The target is a quinone-dependent dihydroorotate dehydrogenase from Eubacteriales, or possibly one domain of it: MNEINEEYYDGFEGEPEMIFTLVKSNGQKEEFGIWDGYFSTIIKKVKPKENGWTGLAYYYHLYIGWYDESPWMVENLIESYEQLKEIDIESFENDEDKKVLVKIICMFKKAIDNGEKIYISYE

The starting binder is a nanobody: EVQLVESGGGLVQPGRSLTLSCAASGFTFSTSVMGWYRQAPGKQRELVAAIYEGYTDYADSVKGRFTISRDNAKNSIYLQMNSLRPEDTALYYCAAREDGSRKTYWGQGTQVTVSS

This is the structural model for those sequences.
């Protein structure tokens, strides 16, 4: 019924997992599960603006209860998508970080193009 | 052992001011996001203000009236509440999350009551 891609969680069993869920218009779900450390590495590349972080980086840095409220919807999906696209992909030391970023960006783009929603959960 | 100890709550008249304090211990204070939540009876707990490395965020309902501040030397945050209204009546909680942590720490709360 639901498919999950956990390619980037393989080998991290027992470690925290972050799951991105795309809820398609037909009610089916596409899920992408990653080791939490990949997300932390990626999102820390987003630099604050004068008034702090916006989008997904805002939740990571300033939303105190974020991990307690899983799962939650990415409410400003376009802003978060643009924020991720601004990351200098050459700034990563490991290719896996780059690959994970690209997959998240593609998933967000798909959701935006189709007017669909993305949810984030922690396991 | 993590502790968040709120103080400064009380009963005040509308239009007056209060300052809440939260003293923290047992975790790395300087790299944590910290803030204030409030919960009125029968309502969901809501964010009031948060502070991380000098960056702040406020609920729309308190912008311009409340100011959060942080003192790393005292391991404390403060909430200056001006122009208080009856709808600000709630139990105010200090909350914290360490950078990169999945654990949220909560205080026990301090009551603020705004009434004539």
């Amino acid at each position: 019924m639901n498919e999950i891609n956990e390619e980037y969680y393989d080998g991290f069993e027992g470690e925290p997992e972050m799951i991105f869920t795309l809820v398609k218009s037909n009610g089916q779900k596409e899920e992408f599960g990653i080791w939490d450390g990949y997300f932390s590495t990626i999102i820390k590349k987003v630099k604050p603006k004068e008034n702090g972080w916006t989008g997904l980086a805002y939740y990571y840095h300033l939303y105190i209860g974020w991990y307690d409220e899983s799962p939650w919807m990415v409410e400003n999906l376009i802003e978060s998508y643009e924020q991720l696209k601004e990351i200098d992909i050459e700034s990563f030391e490991n290719d896996e970080d780059k690959k994970v970023l690209v997959k998240i960006i593609c998933m967000f783009k798909k959701a935006i193009d189709n007017g669909e929603k993305i949810y984030i959960s922690y396991e | 052992e993590v502790q968040l100890v709120e103080s400064g709550g009380g009963l005040v008249q509308p239009g007056r001011s209060l300052t809440l304090s939260c003293a923290a211990s047992g975790f790395t204070f300087s790299t944590s996001v910290m803030g204030w939540y409030r919960q009125a009876p029968g309502k969901q707990r809501e964010l009031v203000a948060a502070i991380y490395e000098g960056y702040t965020d406020y609920a729309d309902s308190v912008k311009g009236r409340f100011t959060i501040s942080r003192d790393n030397a005292k391991n404390s945050i403060y909430l200056q509440m001006n122009s208080l209204r009856p709808e600000d009546t709630a139990l105010y909680y200090c909350a914290a999350r360490e950078d990169g942590s999945r654990k949220t720490y909560w205080g026990q709360g301090t009551q603020v009551t705004v009434s004539s």

Residues are numbered sequentially along each chain, not by an antibody scheme. The site centres on the target's Pro48 to Trp53 loop and the partly helical, tyrosine-rich stretch from Tyr58 to Glu69. Every structure here is a model, and every effect on binding is computed from those models rather than measured.

At the outset, binder Val33, Tyr37 and Ala95 surround target Ile64, while CDR2 lies against the loop and target Tyr58, His61 and Leu62. CDR3 hydrogen-bonds to the target backbone and reaches Tyr67 and Asp68. Each variant is made from the best design so far, the parent, and compared with it.

Asp57Val/Arg102Asn gives weaker predicted binding. In the parent, binder Asp57 hydrogen-bonds to target Tyr58, while Arg102 lies against target Pro16 and Tyr67 and bonds to the Glu123 backbone. Valine has no polar group and asparagine lacks arginine's reach, but the variant has no reliable pose, and either mutation could be responsible.

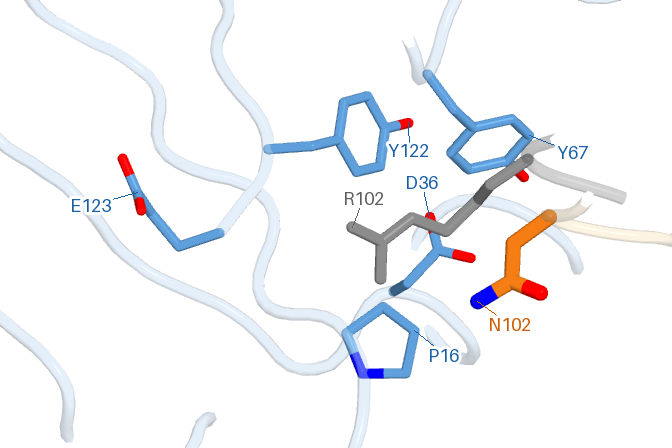
Arg102Asn near target Pro16, Tyr67 and Glu123, with the old side chain gray, the new one orange and target residues blue. In every panel, a dashed line is a polar contact in that particular model; the text goes by what most predictions agree on, which may be fewer bonds.

With Tyr55Leu, predicted binding is weaker. The binder tyrosine rests on target Pro48, Asn51, Gly52 and Trp53, and the leucine variant cannot be placed with confidence. A flat ring probably covers this proline and glycine surface better than a branched chain does.

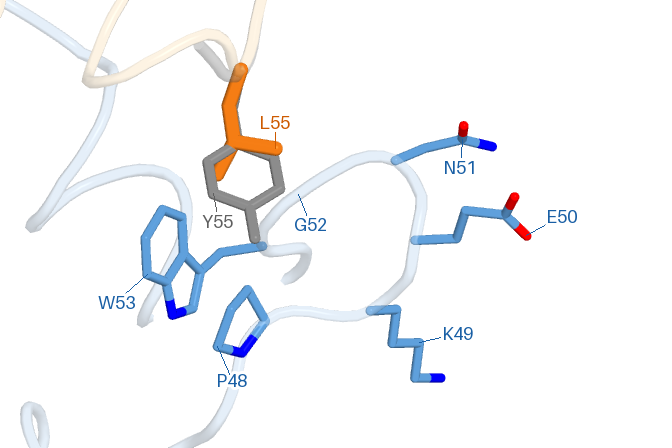
Tyr55Leu laid onto the parent's pose, beside the target loop from Pro48 to Trp53.

Gly54Glu/Asp57Gly makes predicted binding much stronger, and the variant becomes the parent. Binder position 54 has no consistent contact before or after. Gly57 gives up the hydrogen bond to target Tyr58 and only grazes that residue and Leu62. Elsewhere, binder Tyr37 gains a hydrogen bond and packing with target Glu69, and binder Leu47 meets target Tyr63, while contacts with target His61, Asn51 and the Tyr59 backbone are lost. Removing the aspartate may let the framework settle closer, though neither mutation is tested alone.

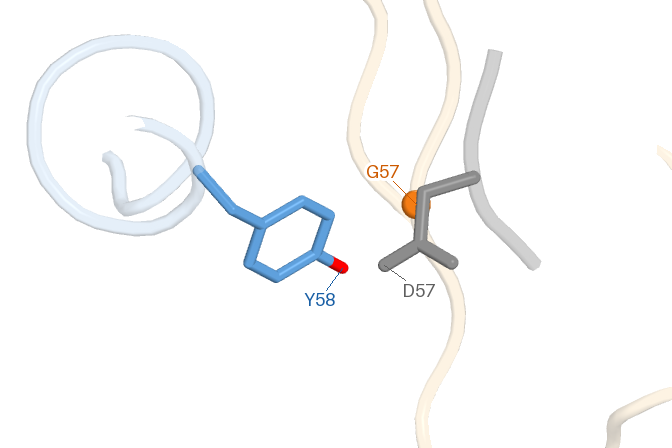
Asp57Gly beside target Tyr58.

Lys103Tyr leaves predicted binding essentially unchanged, so the parent stays. The lysine only brushes target Asp68 and the tyrosine finds no lasting partner, suggesting that this position contributes little. Binder Tyr52 regains contact with target His61, without evident benefit.

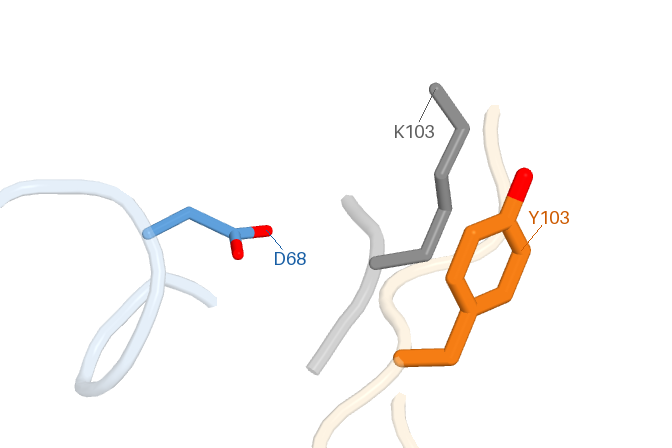
Lys103Tyr beside target Asp68.

Tyr55Leu, made in the present parent, leads to much weaker predicted binding. The ring it removes sits on target Pro48, Gly52 and Trp53, and no convincing pose emerges without it. Hydrophobicity alone seems insufficient for this loop.

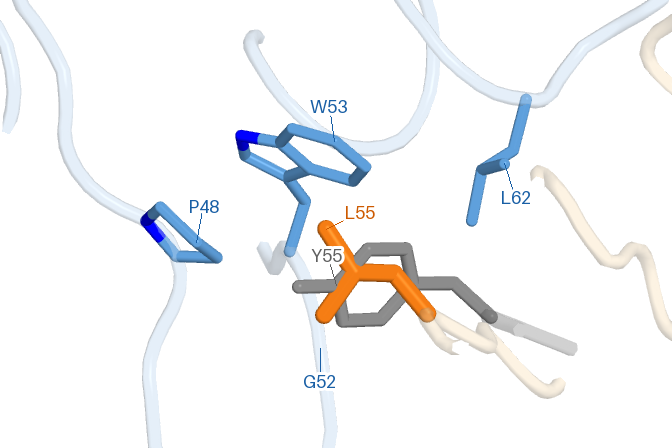
Tyr55Leu with target Pro48, Gly52, Trp53 and Leu62.

For Val33Ile/Tyr55Phe/Arg102Pro, predicted binding is much weaker. The mutations enlarge a side chain against target Leu62 and Ile64, remove the hydroxyl beside the target loop, and replace the arginine on target Pro16 and Tyr67 with a backbone-constraining proline. With the pose uncertain, their effects cannot be separated.

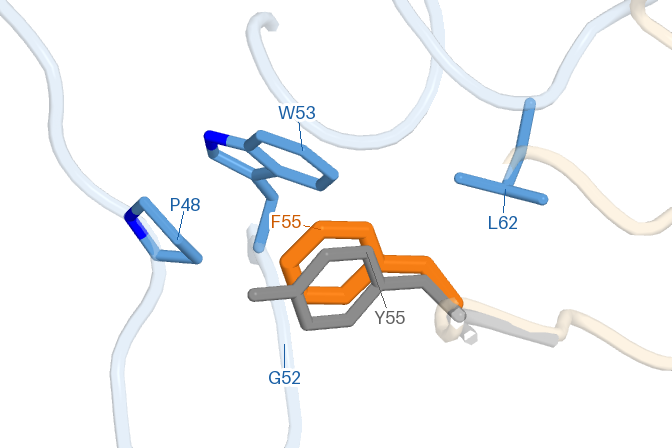
Tyr55Phe laid onto the parent's pose, near target Pro48, Gly52 and Trp53.

Thr104Val yields stronger predicted binding and is carried forward. The threonine hydrogen-bonds to target Asp68, whereas the valine packs against target Ile64. Exchanging a hydroxyl for a methyl keeps the size and branching, and probably extends the nonpolar cluster around that isoleucine. The lost bonds may have been worth little in competition with water.

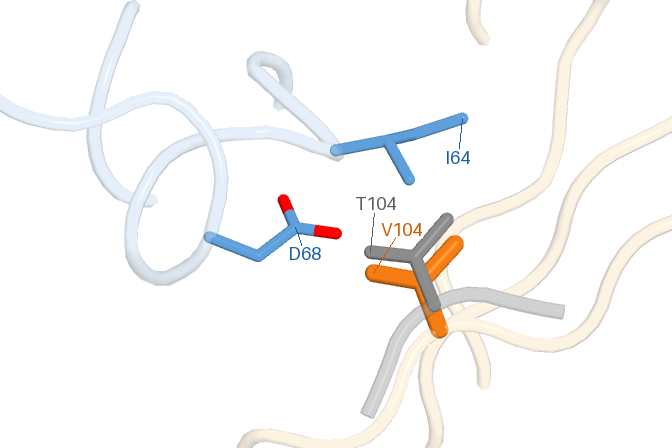
Thr104Val with target Ile64 and Asp68.

Predicted binding is much weaker for Tyr55Leu/Val104Leu. The parent's contacts here are with the target's Pro48 loop and Ile64, and the variant has no dependable placement. Tyr55Leu has already been costly alone, so this says little about leucine at binder position 104.

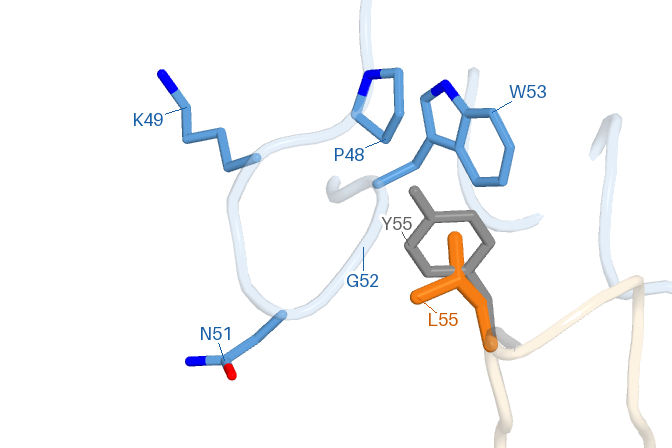
Tyr55Leu laid onto the parent's pose, facing target Pro48, Asn51, Gly52 and Trp53.

Ala50Ile/Tyr55Phe gives much weaker predicted binding. Binder Ala50 sits against target Leu62, where isoleucine may be too bulky, and phenylalanine keeps the ring at position 55 but drops its hydroxyl. The pose is unresolved, and since Tyr55Phe comes only with other mutations, the hydroxyl's importance remains unproven.

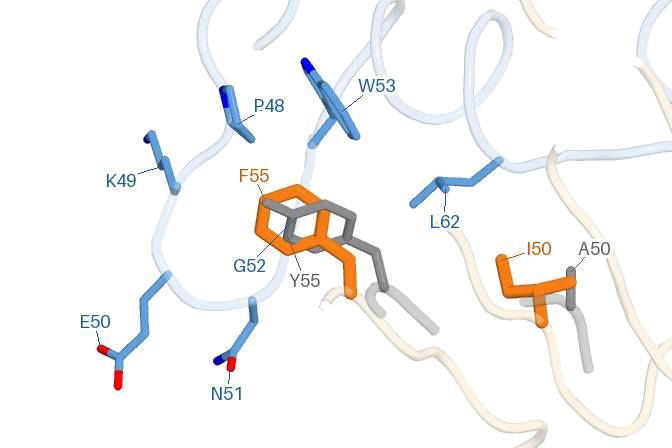
Ala50Ile and Tyr55Phe with target Leu62 and the Pro48 to Trp53 loop.

With Tyr52Arg/Tyr58Trp/Ser101Gly, predicted binding is stronger, and all three mutations pass into the parent. Binder Tyr52 leans on target Trp53 and His61; the arginine keeps the His61 packing and hydrogen-bonds to its backbone. Binder Tyr58 scarcely reaches the target's own Tyr58, whereas tryptophan makes a backbone hydrogen bond with it and spreads across target Tyr58, Tyr59, Leu62 and Tyr63. Position 101 only skims target Tyr67 either way. The broad indole and the arginine's new bond are both plausible sources of the gain.

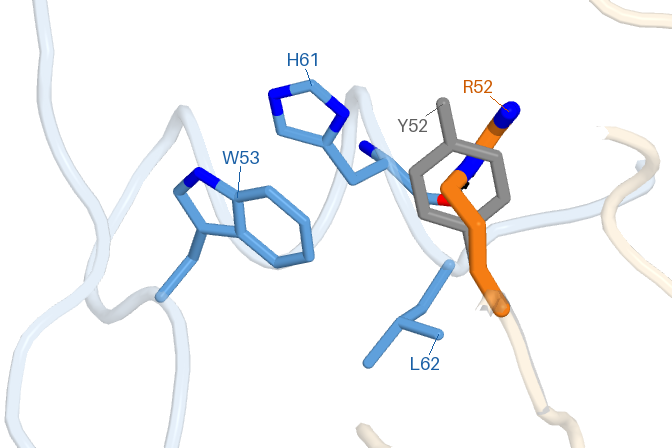
Tyr52Arg with target Trp53, His61 and Leu62.

Gly57Asp/Trp58Tyr restores two starting residues, and predicted binding is weaker. The aspartate recovers its hydrogen bond to target Tyr58, but the binder's tyrosine keeps none of the tryptophan's contacts. Binder Tyr37 loses its bond to target Glu69, and binder Ala50 leaves target Leu62. Gains at target His61 and Tyr122 apparently do not compensate.

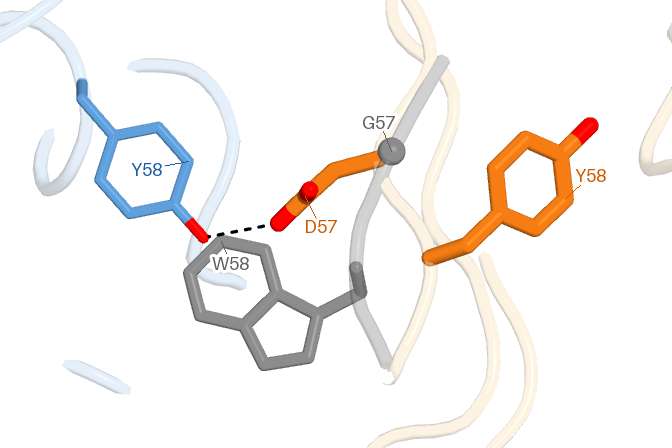
Gly57Asp and Trp58Tyr beside target Tyr58, with the parent laid onto the variant's pose.

Thr56Leu/Trp58Phe/Gly101Trp makes predicted binding much weaker. Despite their bulk, binder Leu56 and Trp101 remain at the fringe of target Leu62 and Tyr67, respectively. Phe58 merely grazes target Tyr58, so losing the indole's broad coverage is the likeliest cause, although it is not isolated.

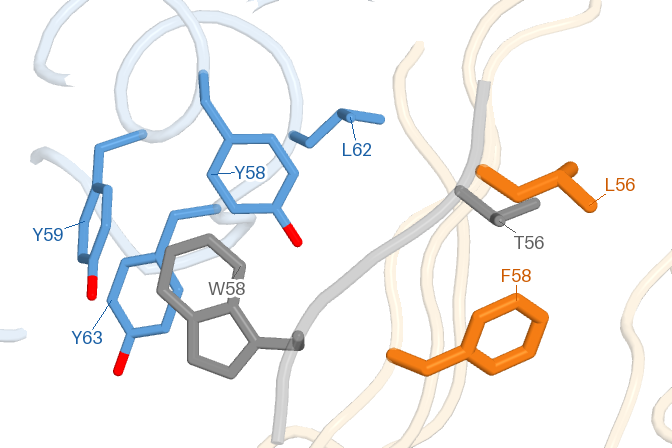
Trp58Phe and Thr56Leu with target Tyr58, Tyr59, Leu62 and Tyr63.

For Met34Ser/Arg52Tyr/Arg97Glu, predicted binding is much weaker. In the parent, Arg52 bonds to the target backbone at His61, and Arg97 does so at Tyr63 and Ile64. Glutamate cannot donate such bonds. Met34 hardly touches the target but usually fills a nanobody's core, so serine may also disturb the fold. No trustworthy pose distinguishes these possibilities.

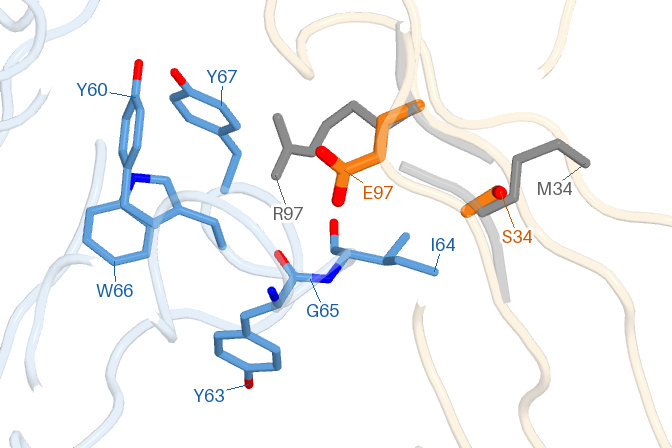
Arg97Glu and Met34Ser laid onto the parent's pose, near target Tyr60 and Tyr63 to Tyr67.

Arg52Ser on its own gives much weaker predicted binding. The variant cannot be placed reliably, but serine is presumably too short both to lie along target His61 and to reach its backbone.

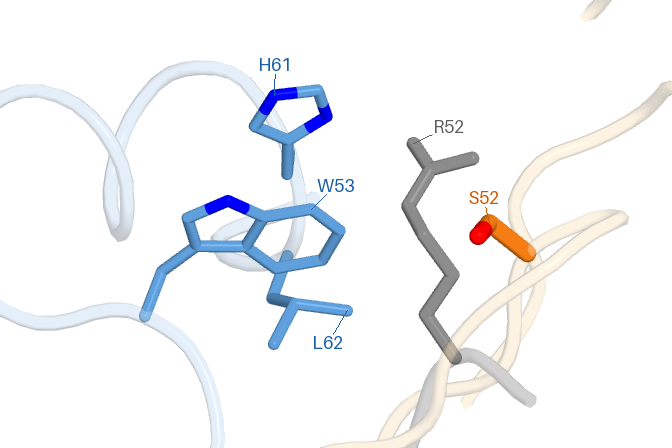
Arg52Ser with target Trp53, His61 and Leu62.

With Arg97Lys, predicted binding is much weaker. The arginine bonds to the backbone of target Tyr63 and Ile64 while resting on Tyr67. Lysine keeps the charge yet yields no settled pose, which suggests that the flat guanidinium and its spread of donors are what matter.

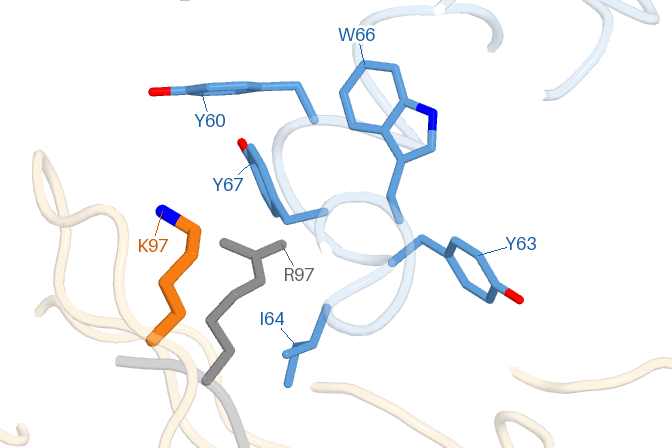
Arg97Lys with target Tyr60, Tyr63, Ile64 and Tyr67.

Predicted binding is much weaker for Arg97Leu/Arg102Met. Both parent arginines touch target Tyr67, and Arg102 also meets target Pro16. The pose is uncertain, but leucine cannot replace Arg97's hydrogen bonds, and that could explain the result whatever the methionine does.

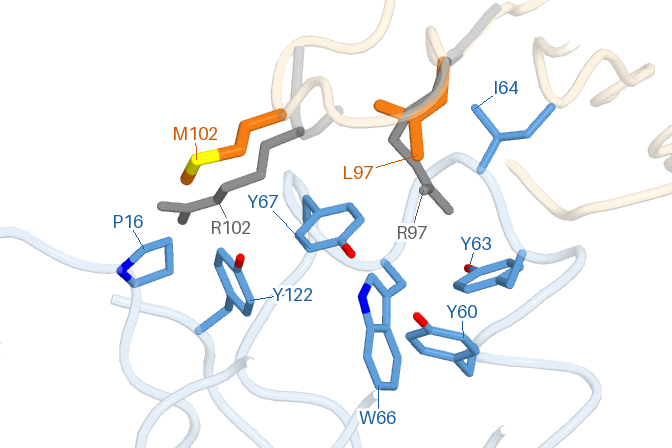
Arg97Leu and Arg102Met with target Pro16, Tyr63, Ile64 and Tyr67.

Arg52Asn results in much weaker predicted binding. An amide can donate hydrogen bonds, but this one probably falls short of the target His61 backbone. As with serine, no clear pose emerges, and polarity without reach appears inadequate.

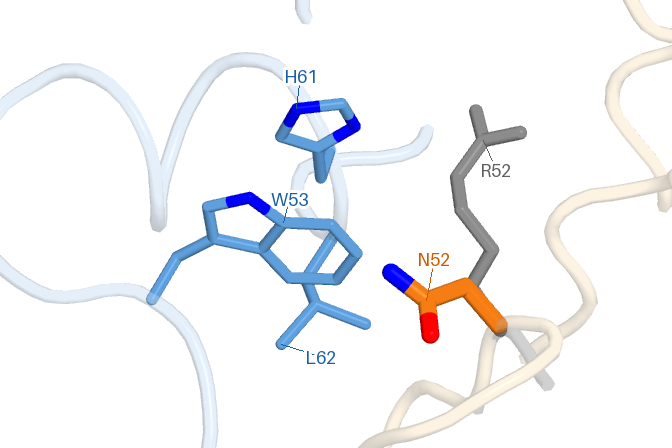
Arg52Asn laid onto the parent's pose, near target Trp53, His61 and Leu62.

Gly35Ile/Ala50Val/Arg52Ser makes predicted binding much weaker. The first two mutations add bulk beside target Ile64 and Leu62, and the third removes the arginine at target His61. Crowding is possible, but the placement is unreliable and Arg52Ser alone already produces a large loss.

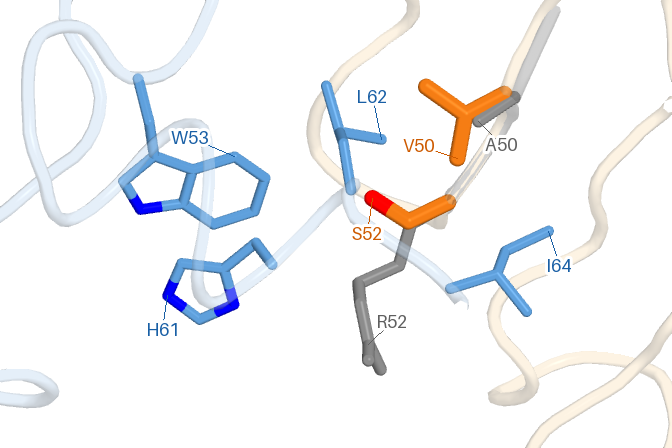
Ala50Val and Arg52Ser laid onto the parent's pose, near target His61, Leu62 and Ile64.

The best design carries Tyr52Arg/Gly54Glu/Asp57Gly/Tyr58Trp/Ser101Gly/Thr104Val, with a confidently modelled interface and much stronger predicted binding than the start: EVQLVESGGGLVQPGRSLTLSCAASGFTFSTSVMGWYRQAPGKQRELVAAIREEYTGWADSVKGRFTISRDNAKNSIYLQMNSLRPEDTALYYCAAREDGGRKVYWGQGTQVTVSS

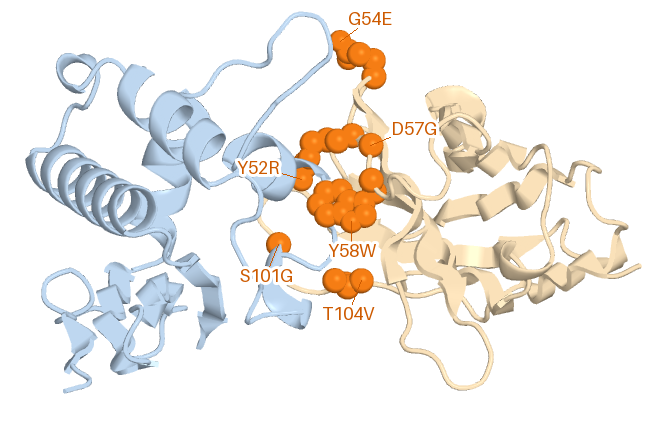
The final complex, with the target pale blue, the binder pale orange and the side chains that differ from the start as orange spheres.

The predictions favor a binder that surrounds target Leu62, Tyr63 and Ile64 with nonpolar surface, supplied here by Val33, Tyr37, Leu47, Ala50, Ala95 and Val104. Binder Tyr37 also hydrogen-bonds to target Glu69 and the Gly65 backbone. Alongside this cluster, they favor tyrosine at binder position 55 to cover the target's Pro48 to Trp53 loop, and tryptophan at 58 to span the target's tyrosine-rich patch. Glycine at 57 accompanies the gains, although the evidence for both 57 and 58 comes from combined mutations.

For polar contacts, the predictions favor arginines at binder positions 52 and 97, long enough to lie against the target's rings while bonding to its backbone. The changes to avoid are short polar residues at 52, leucine at 55 and replacement of Arg97, even by lysine. Smaller rings at 58 and added bulk at 33, 35 or 50 also look unfavorable, with less certainty because none is tested alone.